# Fitting a helical minibinder to a STAS domain

The site considered here poses a problem of mixed chemistry. Its surface is largely helical, with nonpolar side chains lying among acidic and basic ones. A binder must cover the nonpolar parts while finding partners for any polar groups it shields from water. The target is a STAS domain-containing protein from Rhodospirillaceae, possibly one domain of a longer chain, and the binder is an 88-residue minibinder.

Target sequence: MKITVNEEAGGLNVLLDGVLDFSASTEFKKLVQRLVMSKGKRLTFDLARVSRIDSVGLGLLHIAREELGDNAQRVRLISAQSGVMRMLELTEAGNDFDIVP

Starting binder sequence: SIRRFIRRFRKQAREAIRFIKRLRKVEGEDEEEAEEIREKLEKIIKELNDLFDEAIKEIEKSGDKKEFIRLLRAILILAGRILYSLAA

Here is the predicted structure of the unmutated complex.
């Protein structure tokens, strides 16, 4: 899993590249710890390059929401591909995230 | 039935919470015990993945669709919390 953070005028855009599963855990924890220092900025995960996600990967996204989320501005998930989008739909992730295809 | 899924989840959740608390206490002090706990938490992750996959199959069959979705969400949050605790 490769993670790229871009700071934009509207917040933080996080590009996830690879498989979002158990193997992503170390890099993802480093990301969360880094971003705690950037409180108050809206967080977007760009899922265009996520080839596969499992229950653990979904769990990591929820941890980011819990640790970094802002009640006024929900964490946004953009550009999910078909397999990843299906997992988001099956778990009704739209109840917790702002999802943009 | 959803009862057996809830029982399996609750068993795993109770063990995971206990192990996470213990890991935080012994990490850096008793690394032999810390590694044993990490192995148990990894086993719990595997069991949660299995439970998740089984529960997904039941959503399409069950009249308890809302309860299964709540269970799925509880499973993935716990799995994420465990994995976050294990990560360096």
């Amino acid at each position: 899993m490769k993670i790229t953070v871009n700071e934009e005028a509207g917040g933080l855009n996080v590009l996830l590249d690879g498989v979002l599963d158990f193997s992503a855990s170390t890099e993802f924890k480093k990301l969360v710890q880094r971003l705690v220092m950037s409180k108050g900025k809206r967080l977007t995960f760009d899922l265009a390059r996520v080839s596969r996600i499992d229950s653990v990967g979904l769990g990591l996204l929820h941890i980011a929401r819990e640790e970094l989320g802002d009640n006024a501005q929900r964490v946004r998930l953009i550009s999910a591909q078909s397999g990843v989008m299906r997992m988001l739909e099956l778990t009704e992730a739209g109840n917790d995230f702002d999802i943009v295809p | 039935s959803i009862r057996r899924f809830i029982r399996r989840f609750r068993k795993q959740a109770r063990e995971a919470i206990r192990f996470i608390k213990r890991l935080r206490k012994v990490e850096g002090e008793d690394e032999e015990e810390a590694e044993e706990i990490r192995e148990k938490l990894e086993k719990i992750i595997k069991e949660l993945n299995d439970l998740f996959d089984e529960a997904i199959k039941e959503i399409e069959k069950s009249g308890d669709k809302k309860e299964f979705i709540r269970l799925l969400r509880a499973i993935l949050i716990l799995a994420g919390r465990i994995l976050y605790s294990l990560a360096a």

All structures and changes in binding described here are computational predictions, unconfirmed by measurement. In each step, a script introduces mutations into the best design so far, called the parent, and the variant is compared with that parent.

## 1. R81L

The R81L variant is predicted to bind more loosely than the parent. Arg81, on binder helix 3, packs against the target's Ile63 and forms a salt bridge with its Glu66. Leucine, shorter and uncharged, holds neither, which probably outweighs a new contact between binder Ile56 and target Leu90. Arginine stays.

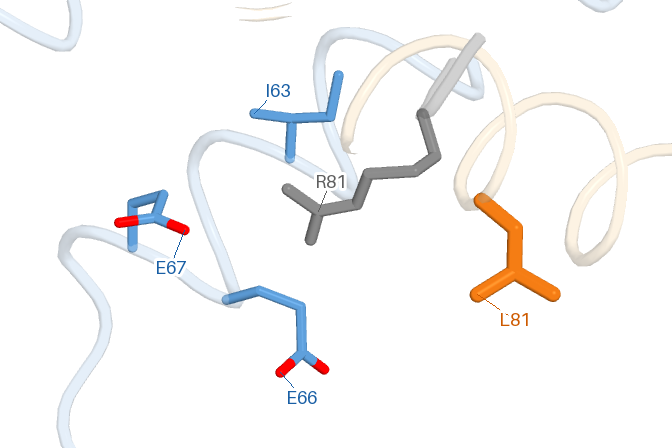
R81L beside target Ile63, Glu66 and Glu67, with the old side chain gray, the new one orange and target residues blue. The close-ups each come from a single predicted structure, whose polar contacts are dashed; a bond that most other predictions lack is treated as absent in the text.

## 2. I69H

Against the parent, I69H ties on predicted affinity. Histidine at this helix 3 position packs against target Glu92, as isoleucine does, so the contact seems to tolerate a polar ring. Binder Arg73 loses its hydrogen bond to the Glu92 backbone and approaches the like-charged target Arg65. The parent is kept.

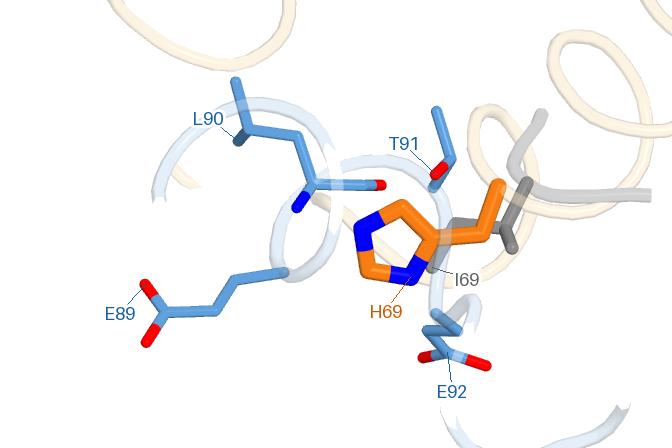
I69H with target Glu89, Leu90, Thr91 and Glu92.

## 3. L86I

Introducing L86I gives tighter predicted binding. Neither leucine nor isoleucine at this position, near the end of helix 3, touches the target consistently. Binder Arg73 shifts as it does in step 2, where the result is a tie, so the contacts do not explain the gain. This variant becomes the parent.

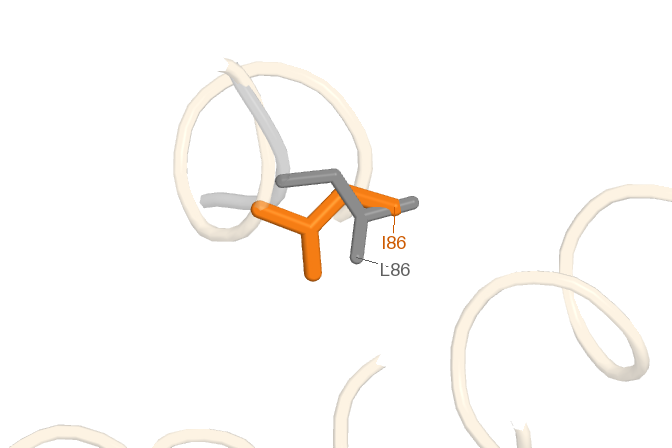
L86I, with no target residue close enough to be drawn.

## 4. I77D

The effect of I77D is to lower predicted affinity. Ile77, on helix 3, rests against target His62. Aspartate gives up that packing and puts a negative charge near target Glu66, both plausible costs even though binder Arg73 moves away from target Arg65. Isoleucine is retained.

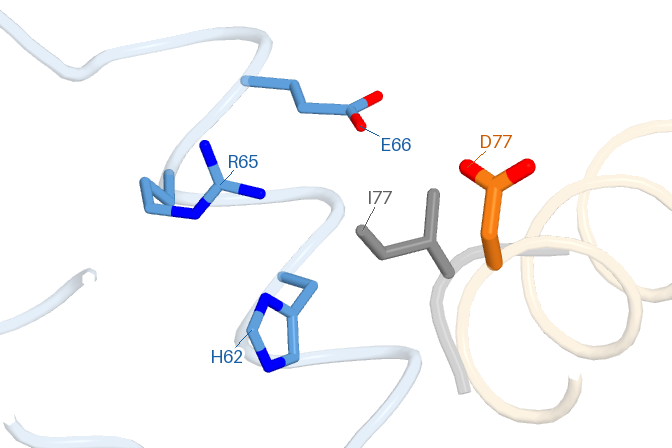
I77D near target His62, Arg65 and Glu66.

## 5. Y84A + A88K

With Y84A + A88K, the modelled complex seems about as tightly bound as before. On helix 3, Ala84 keeps the backbone hydrogen bond to target Lys29 but loses tyrosine's packing on Lys29, Val32 and Ile63. The terminal residue only grazes the target, at Thr26 as alanine and Gln33 as lysine. New hydrogen bonds from binder Asn49 to target Asp54 and the Ser55 backbone may help offset the lost packing. Neither mutation is kept.

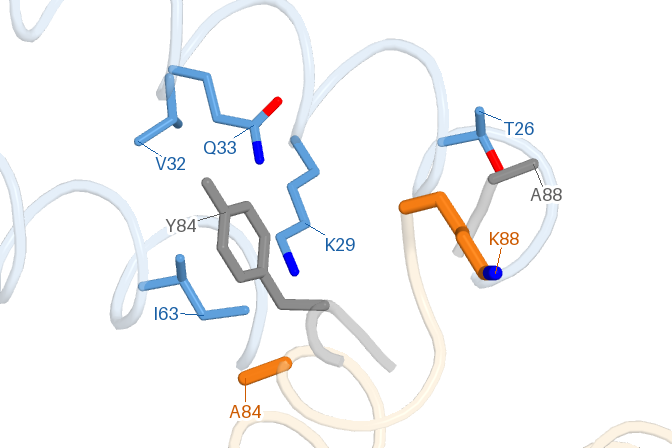
Y84A + A88K with target Thr26, Lys29, Val32, Gln33 and Ile63.

## 6. L83Y

The L83Y variant is expected to bind more loosely than the parent. Leu83, on helix 3, sits among the target's Phe22, Ser25, Val56 and Leu60. Tyrosine keeps these neighbors except Leu60, and its large, rigid ring may fit poorly in the space between them. The mutation is dropped.

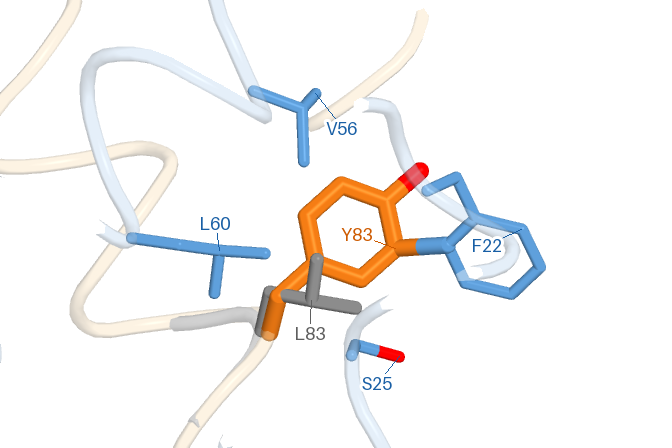
L83Y among target Phe22, Ser25, Val56 and Leu60.

## 7. F52T + L83Y

Against the parent, F52T + L83Y loses heavily on predicted affinity. Phe52, on helix 2, covers target Ser55, Met87 and Thr91, whereas the small threonine makes no lasting contact. Tyr83 now reaches only target Phe22 and Val56. Since L83Y alone costs less, removing the ring at position 52 probably adds to the loss. The parent stands.

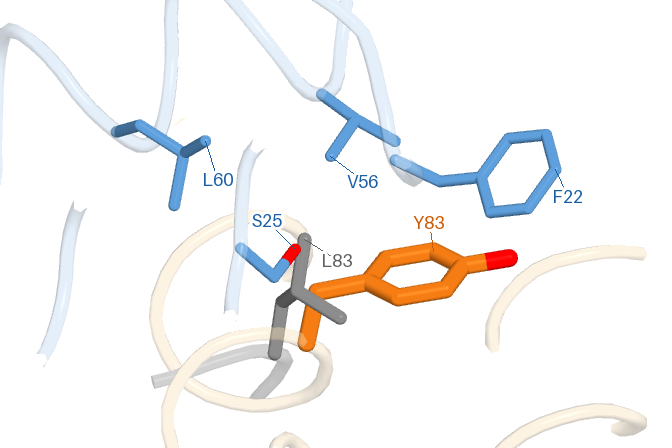
The L83Y mutation of this pair, with target Phe22, Ser25, Val56 and Leu60.

## 8. N49Q + I69V

Introducing N49Q + I69V gives much tighter predicted binding. On helix 2, Asn49 hydrogen-bonds to target Ser55; the longer glutamine instead bonds to Asp54 and packs against the target's Val56. Val69 preserves the packing on target Glu92. The binder's loop residue Lys65 also joins the interface, packing and forming a salt bridge with Glu92 while hydrogen-bonding to the target's Glu89 backbone. These polar contacts plausibly explain the gain, although it cannot be assigned to either mutation. Both are carried forward.

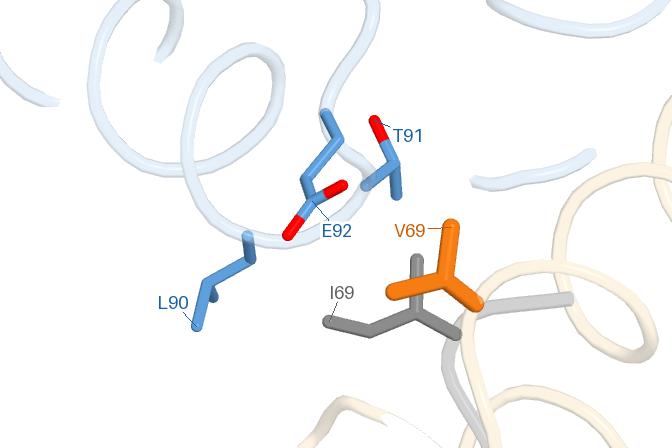
The I69V mutation of this pair, with target Leu90, Thr91 and Glu92.

## 9. R73E + L76Y

The net effect of R73E + L76Y, both on helix 3, is to leave predicted affinity about unchanged. Glu73 replaces arginine's salt bridge to target Asp96 with a like-charge pairing, but no longer presents a positive charge to target Arg65. Tyr76 keeps leucine's contacts with target Ser55, Leu58, His62 and Thr91 and adds Gly59. Broader packing may balance the lost bridge, though the effects are not separated. Neither mutation is adopted.

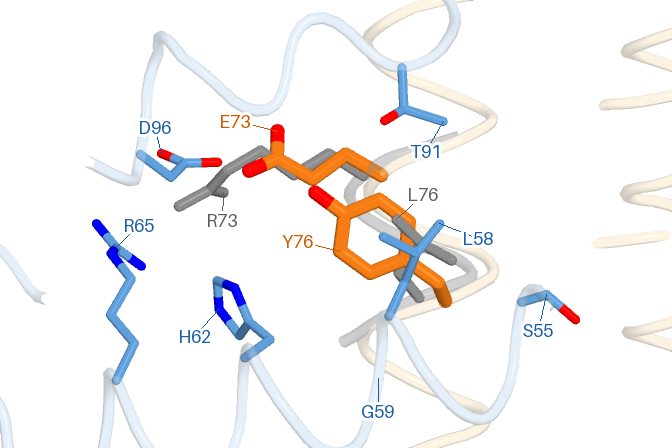
R73E + L76Y with target Ser55, Leu58, Gly59, His62, Arg65, Thr91 and Asp96.

## 10. F52L + R73K

With F52L + R73K, the modelled complex seems far more loosely bound. Leu52 touches only target Ser55, giving up Met87 and Thr91. Lys73 preserves the salt bridge to target Asp96 and adds packing on His62, while binder Lys65 loses its hydrogen bond to the Glu89 backbone. Reduced coverage at position 52 would agree with step 7, but lysine may share responsibility. The pair is discarded.

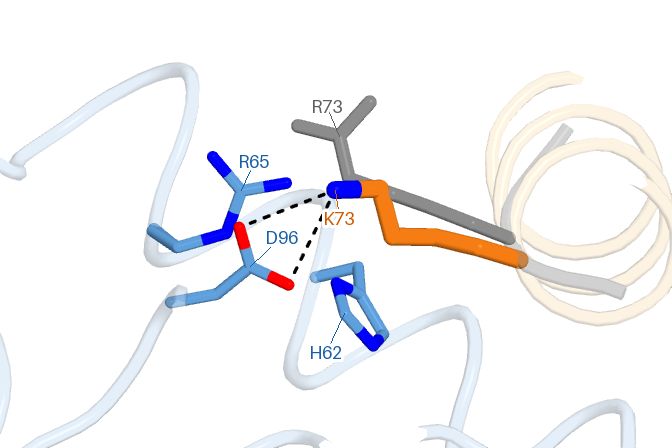
The R73K mutation of this pair, with target His62, Arg65 and Asp96.

## 11. K65R

The K65R variant is predicted to bind on a par with the parent. In this binder loop, arginine keeps the salt bridge to target Glu92, loses the hydrogen bond to the Glu89 backbone and packs on Leu90 instead of Glu92. Either long, positive side chain appears to serve, and lysine remains.

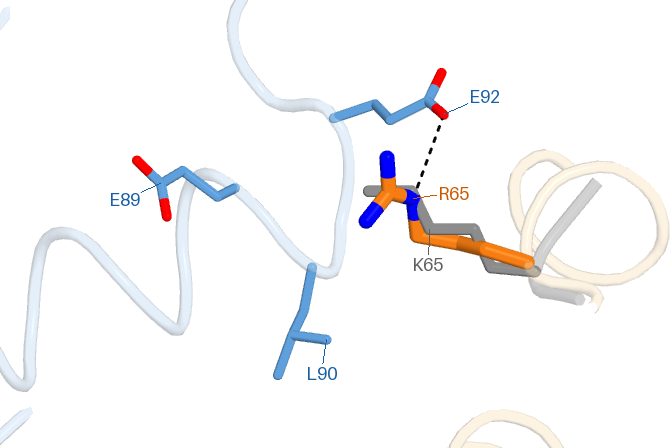
K65R beside target Glu89, Leu90 and Glu92.

## 12. G80I

Against the parent, G80I loses by a wide margin on predicted affinity. Gly80, on helix 3, lightly brushes target Gly59, Leu60 and Ile63. Isoleucine packs on target Gly59 and His62, and contacts appear elsewhere, but binder Lys65 loses its hold on target Glu89 and Glu92. A branched side chain probably wedges into a close approach between helices and shifts the binder. Glycine stays.

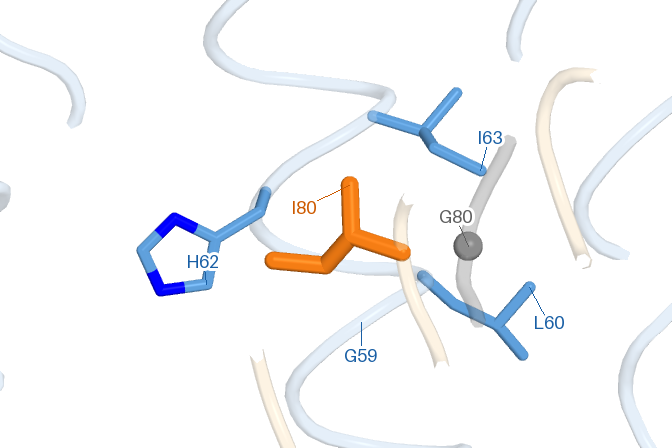
G80I facing target Gly59, Leu60, His62 and Ile63.

## 13. E42Q + S85N

Introducing E42Q + S85N leaves predicted binding steady. Gln42, on helix 2, packs against target Phe22 as glutamate does, suggesting that charge matters little here, although binder Ile45 loses contact with that ring. On helix 3, serine and asparagine at position 85 both merely skim target Lys29. The parent is unchanged.

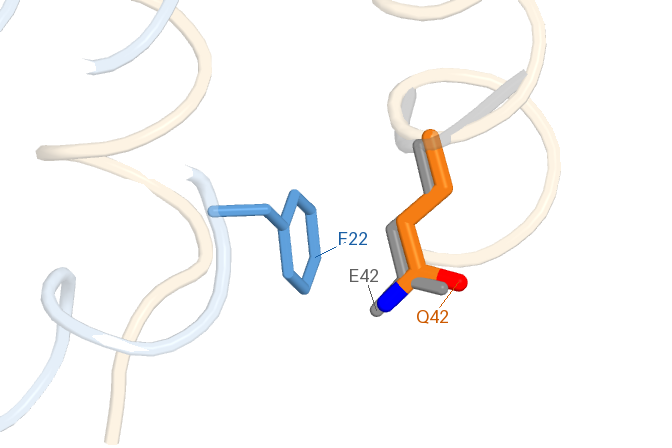
The E42Q mutation of this pair, with target Phe22.

## 14. F52Y

The F52Y mutation leaves predicted affinity about where it is. Tyrosine keeps the packing on target Ser55 and Thr91 but not on Met87. Read alongside the threonine and leucine variants, this suggests that an aromatic ring reaching Thr91 matters more than the Met87 contact. Phenylalanine is retained.

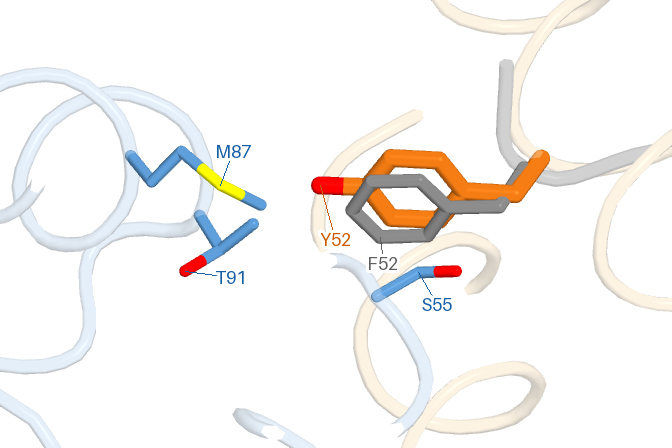
F52Y against target Ser55, Met87 and Thr91.

## 15. R73S

With R73S, the modelled complex seems more loosely bound. Serine scarcely reaches target Asp96, so arginine's packing and salt bridge there disappear. Binder Leu76 also loses target Thr91, and binder Ile45 loses target Phe22. Relief of the repulsion from target Arg65 apparently does not cover these losses, and the mutation is dropped.

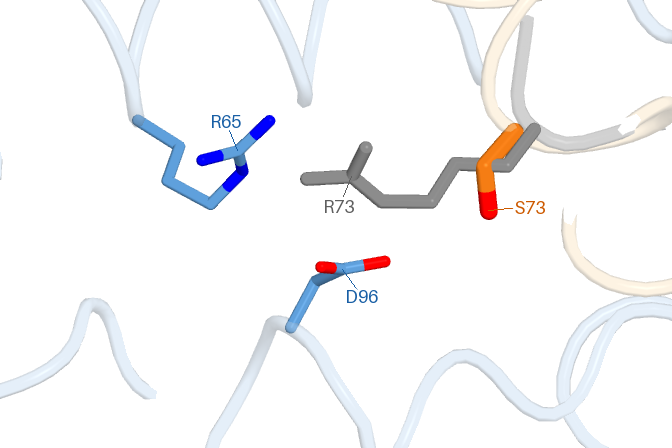
R73S near target Arg65 and Asp96.

## 16. R73D

The R73D variant is expected to bind more loosely than the parent. Aspartate removes the salt bridge and sets a negative charge beside target Asp96, which is probably unfavorable. Glutamate makes a similar pairing in the tie of step 9, but there its extra length or the accompanying Tyr76 may compensate. Arg73 remains.

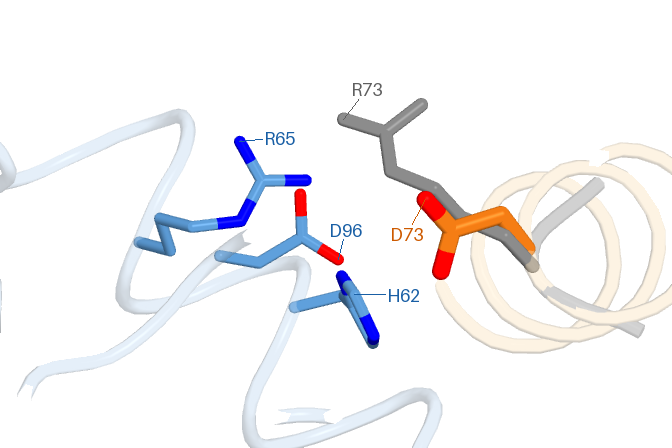
R73D with target His62, Arg65 and Asp96.

## 17. R81K + L83F

Against the parent, R81K + L83F loses sharply on predicted affinity. Lys81 reproduces arginine's packing on target Ile63 and its salt bridge to Glu66. Phe83 keeps target Phe22 and Ser25 but exchanges Leu60 for Val56, and binder Ile45 and Ala87 lose packing on target Phe22 and Lys29, respectively. Crowding by the ring would fit the tyrosine results, though this pair does not isolate it. Neither mutation is kept.

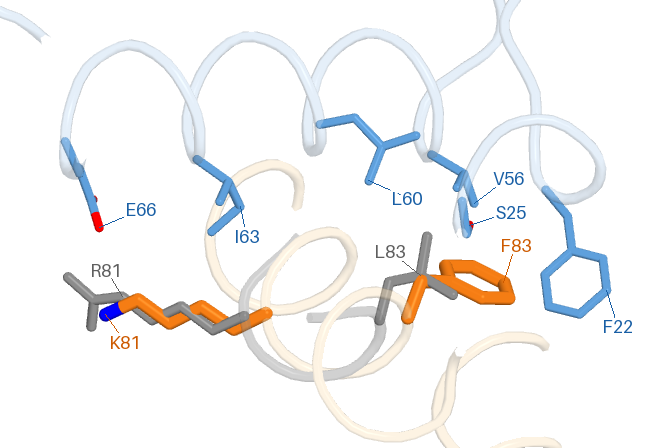
R81K + L83F with target Phe22, Ser25, Val56, Leu60, Ile63 and Glu66.

## 18. L83A

Introducing L83A gives tighter predicted binding. Alanine touches only target Phe22, surrendering Ser25 and Leu60, while binder Ile86 now packs against Phe22 as well. Lost contact with Leu60 is therefore unlikely to explain the aromatic variants. Bulk is the more consistent explanation, with a small side chain perhaps letting the end of helix 3 settle against the target. This variant becomes the parent.

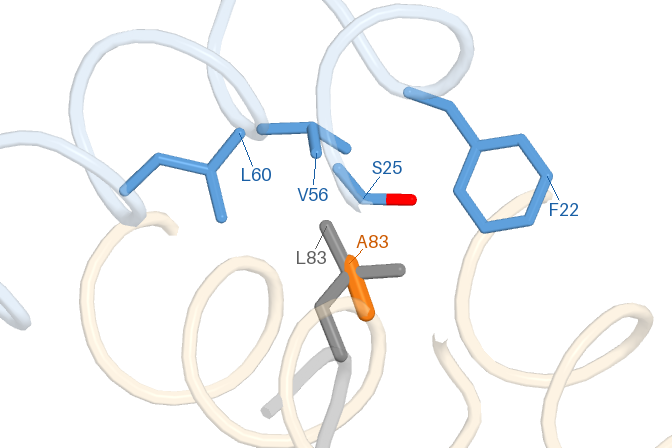
L83A among target Phe22, Ser25, Val56 and Leu60.

## 19. E42L + I56V

The combined effect of E42L + I56V, both on helix 2, is little change in predicted affinity. Leu42 still packs on target Phe22, and the binder's new Val56 still reaches target Leu90, although the salt bridge from binder Lys65 to target Glu92 is lost. Both positions appear to tolerate other side chains, and the parent is kept.

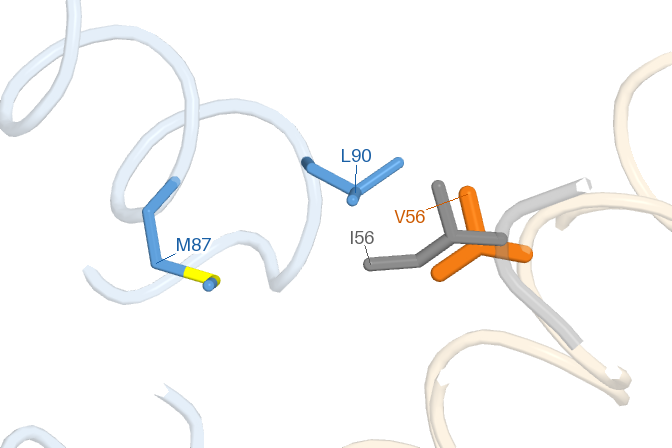
The I56V mutation of this pair, with target Met87 and Leu90.

## What the target wants from a binder

The best design overall, from step 18, carries N49Q + I69V + L83A + L86I. It is predicted to bind far more tightly than the starting design, and its interface is modelled with confidence.

Final binder sequence: SIRRFIRRFRKQAREAIRFIKRLRKVEGEDEEEAEEIREKLEKIIKELQDLFDEAIKEIEKSGDKKEFVRLLRAILILAGRIAYSIAA

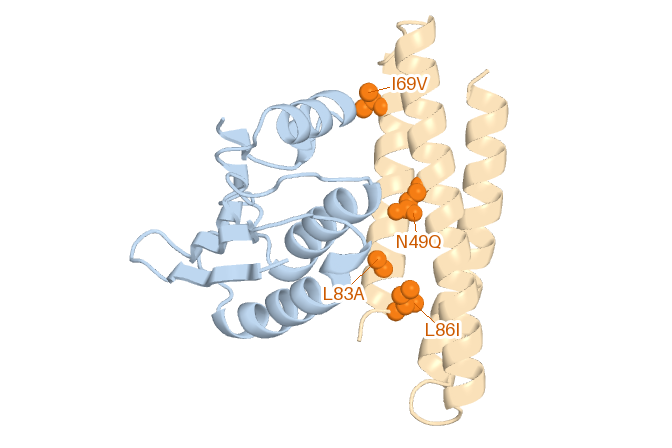
The whole final complex, with the target pale blue, the binder pale orange and side chains that differ from the start as orange spheres.

The predictions favor an interface built on binder helices 2 and 3. Position 52 suits an aromatic ring over target Ser55 and Thr91, beside Leu76, while nonpolar Ile77 rests on target His62. The target's Phe22 is covered by binder Glu42, Ile45, Ala83 and Ile86, and its Lys29 hydrogen-bonds to the binder backbone at positions 84 and 87.

Around this packing, the predictions favor long, positive side chains facing the target's acids: Arg81 at Glu66 and Glu67, Arg73 at Asp96, and lysine or arginine at binder position 65 near Glu92. Binder Gln49, which reaches target Asp54, is favored together with Val69.

Where helix 3 approaches the target, small residues fare best in the models, with glycine at position 80 and alanine at 83. The predictions argue against bulk at those positions, aspartate at 73 or 77, removal of the positive charge at 81, and probably the loss of the ring at 52.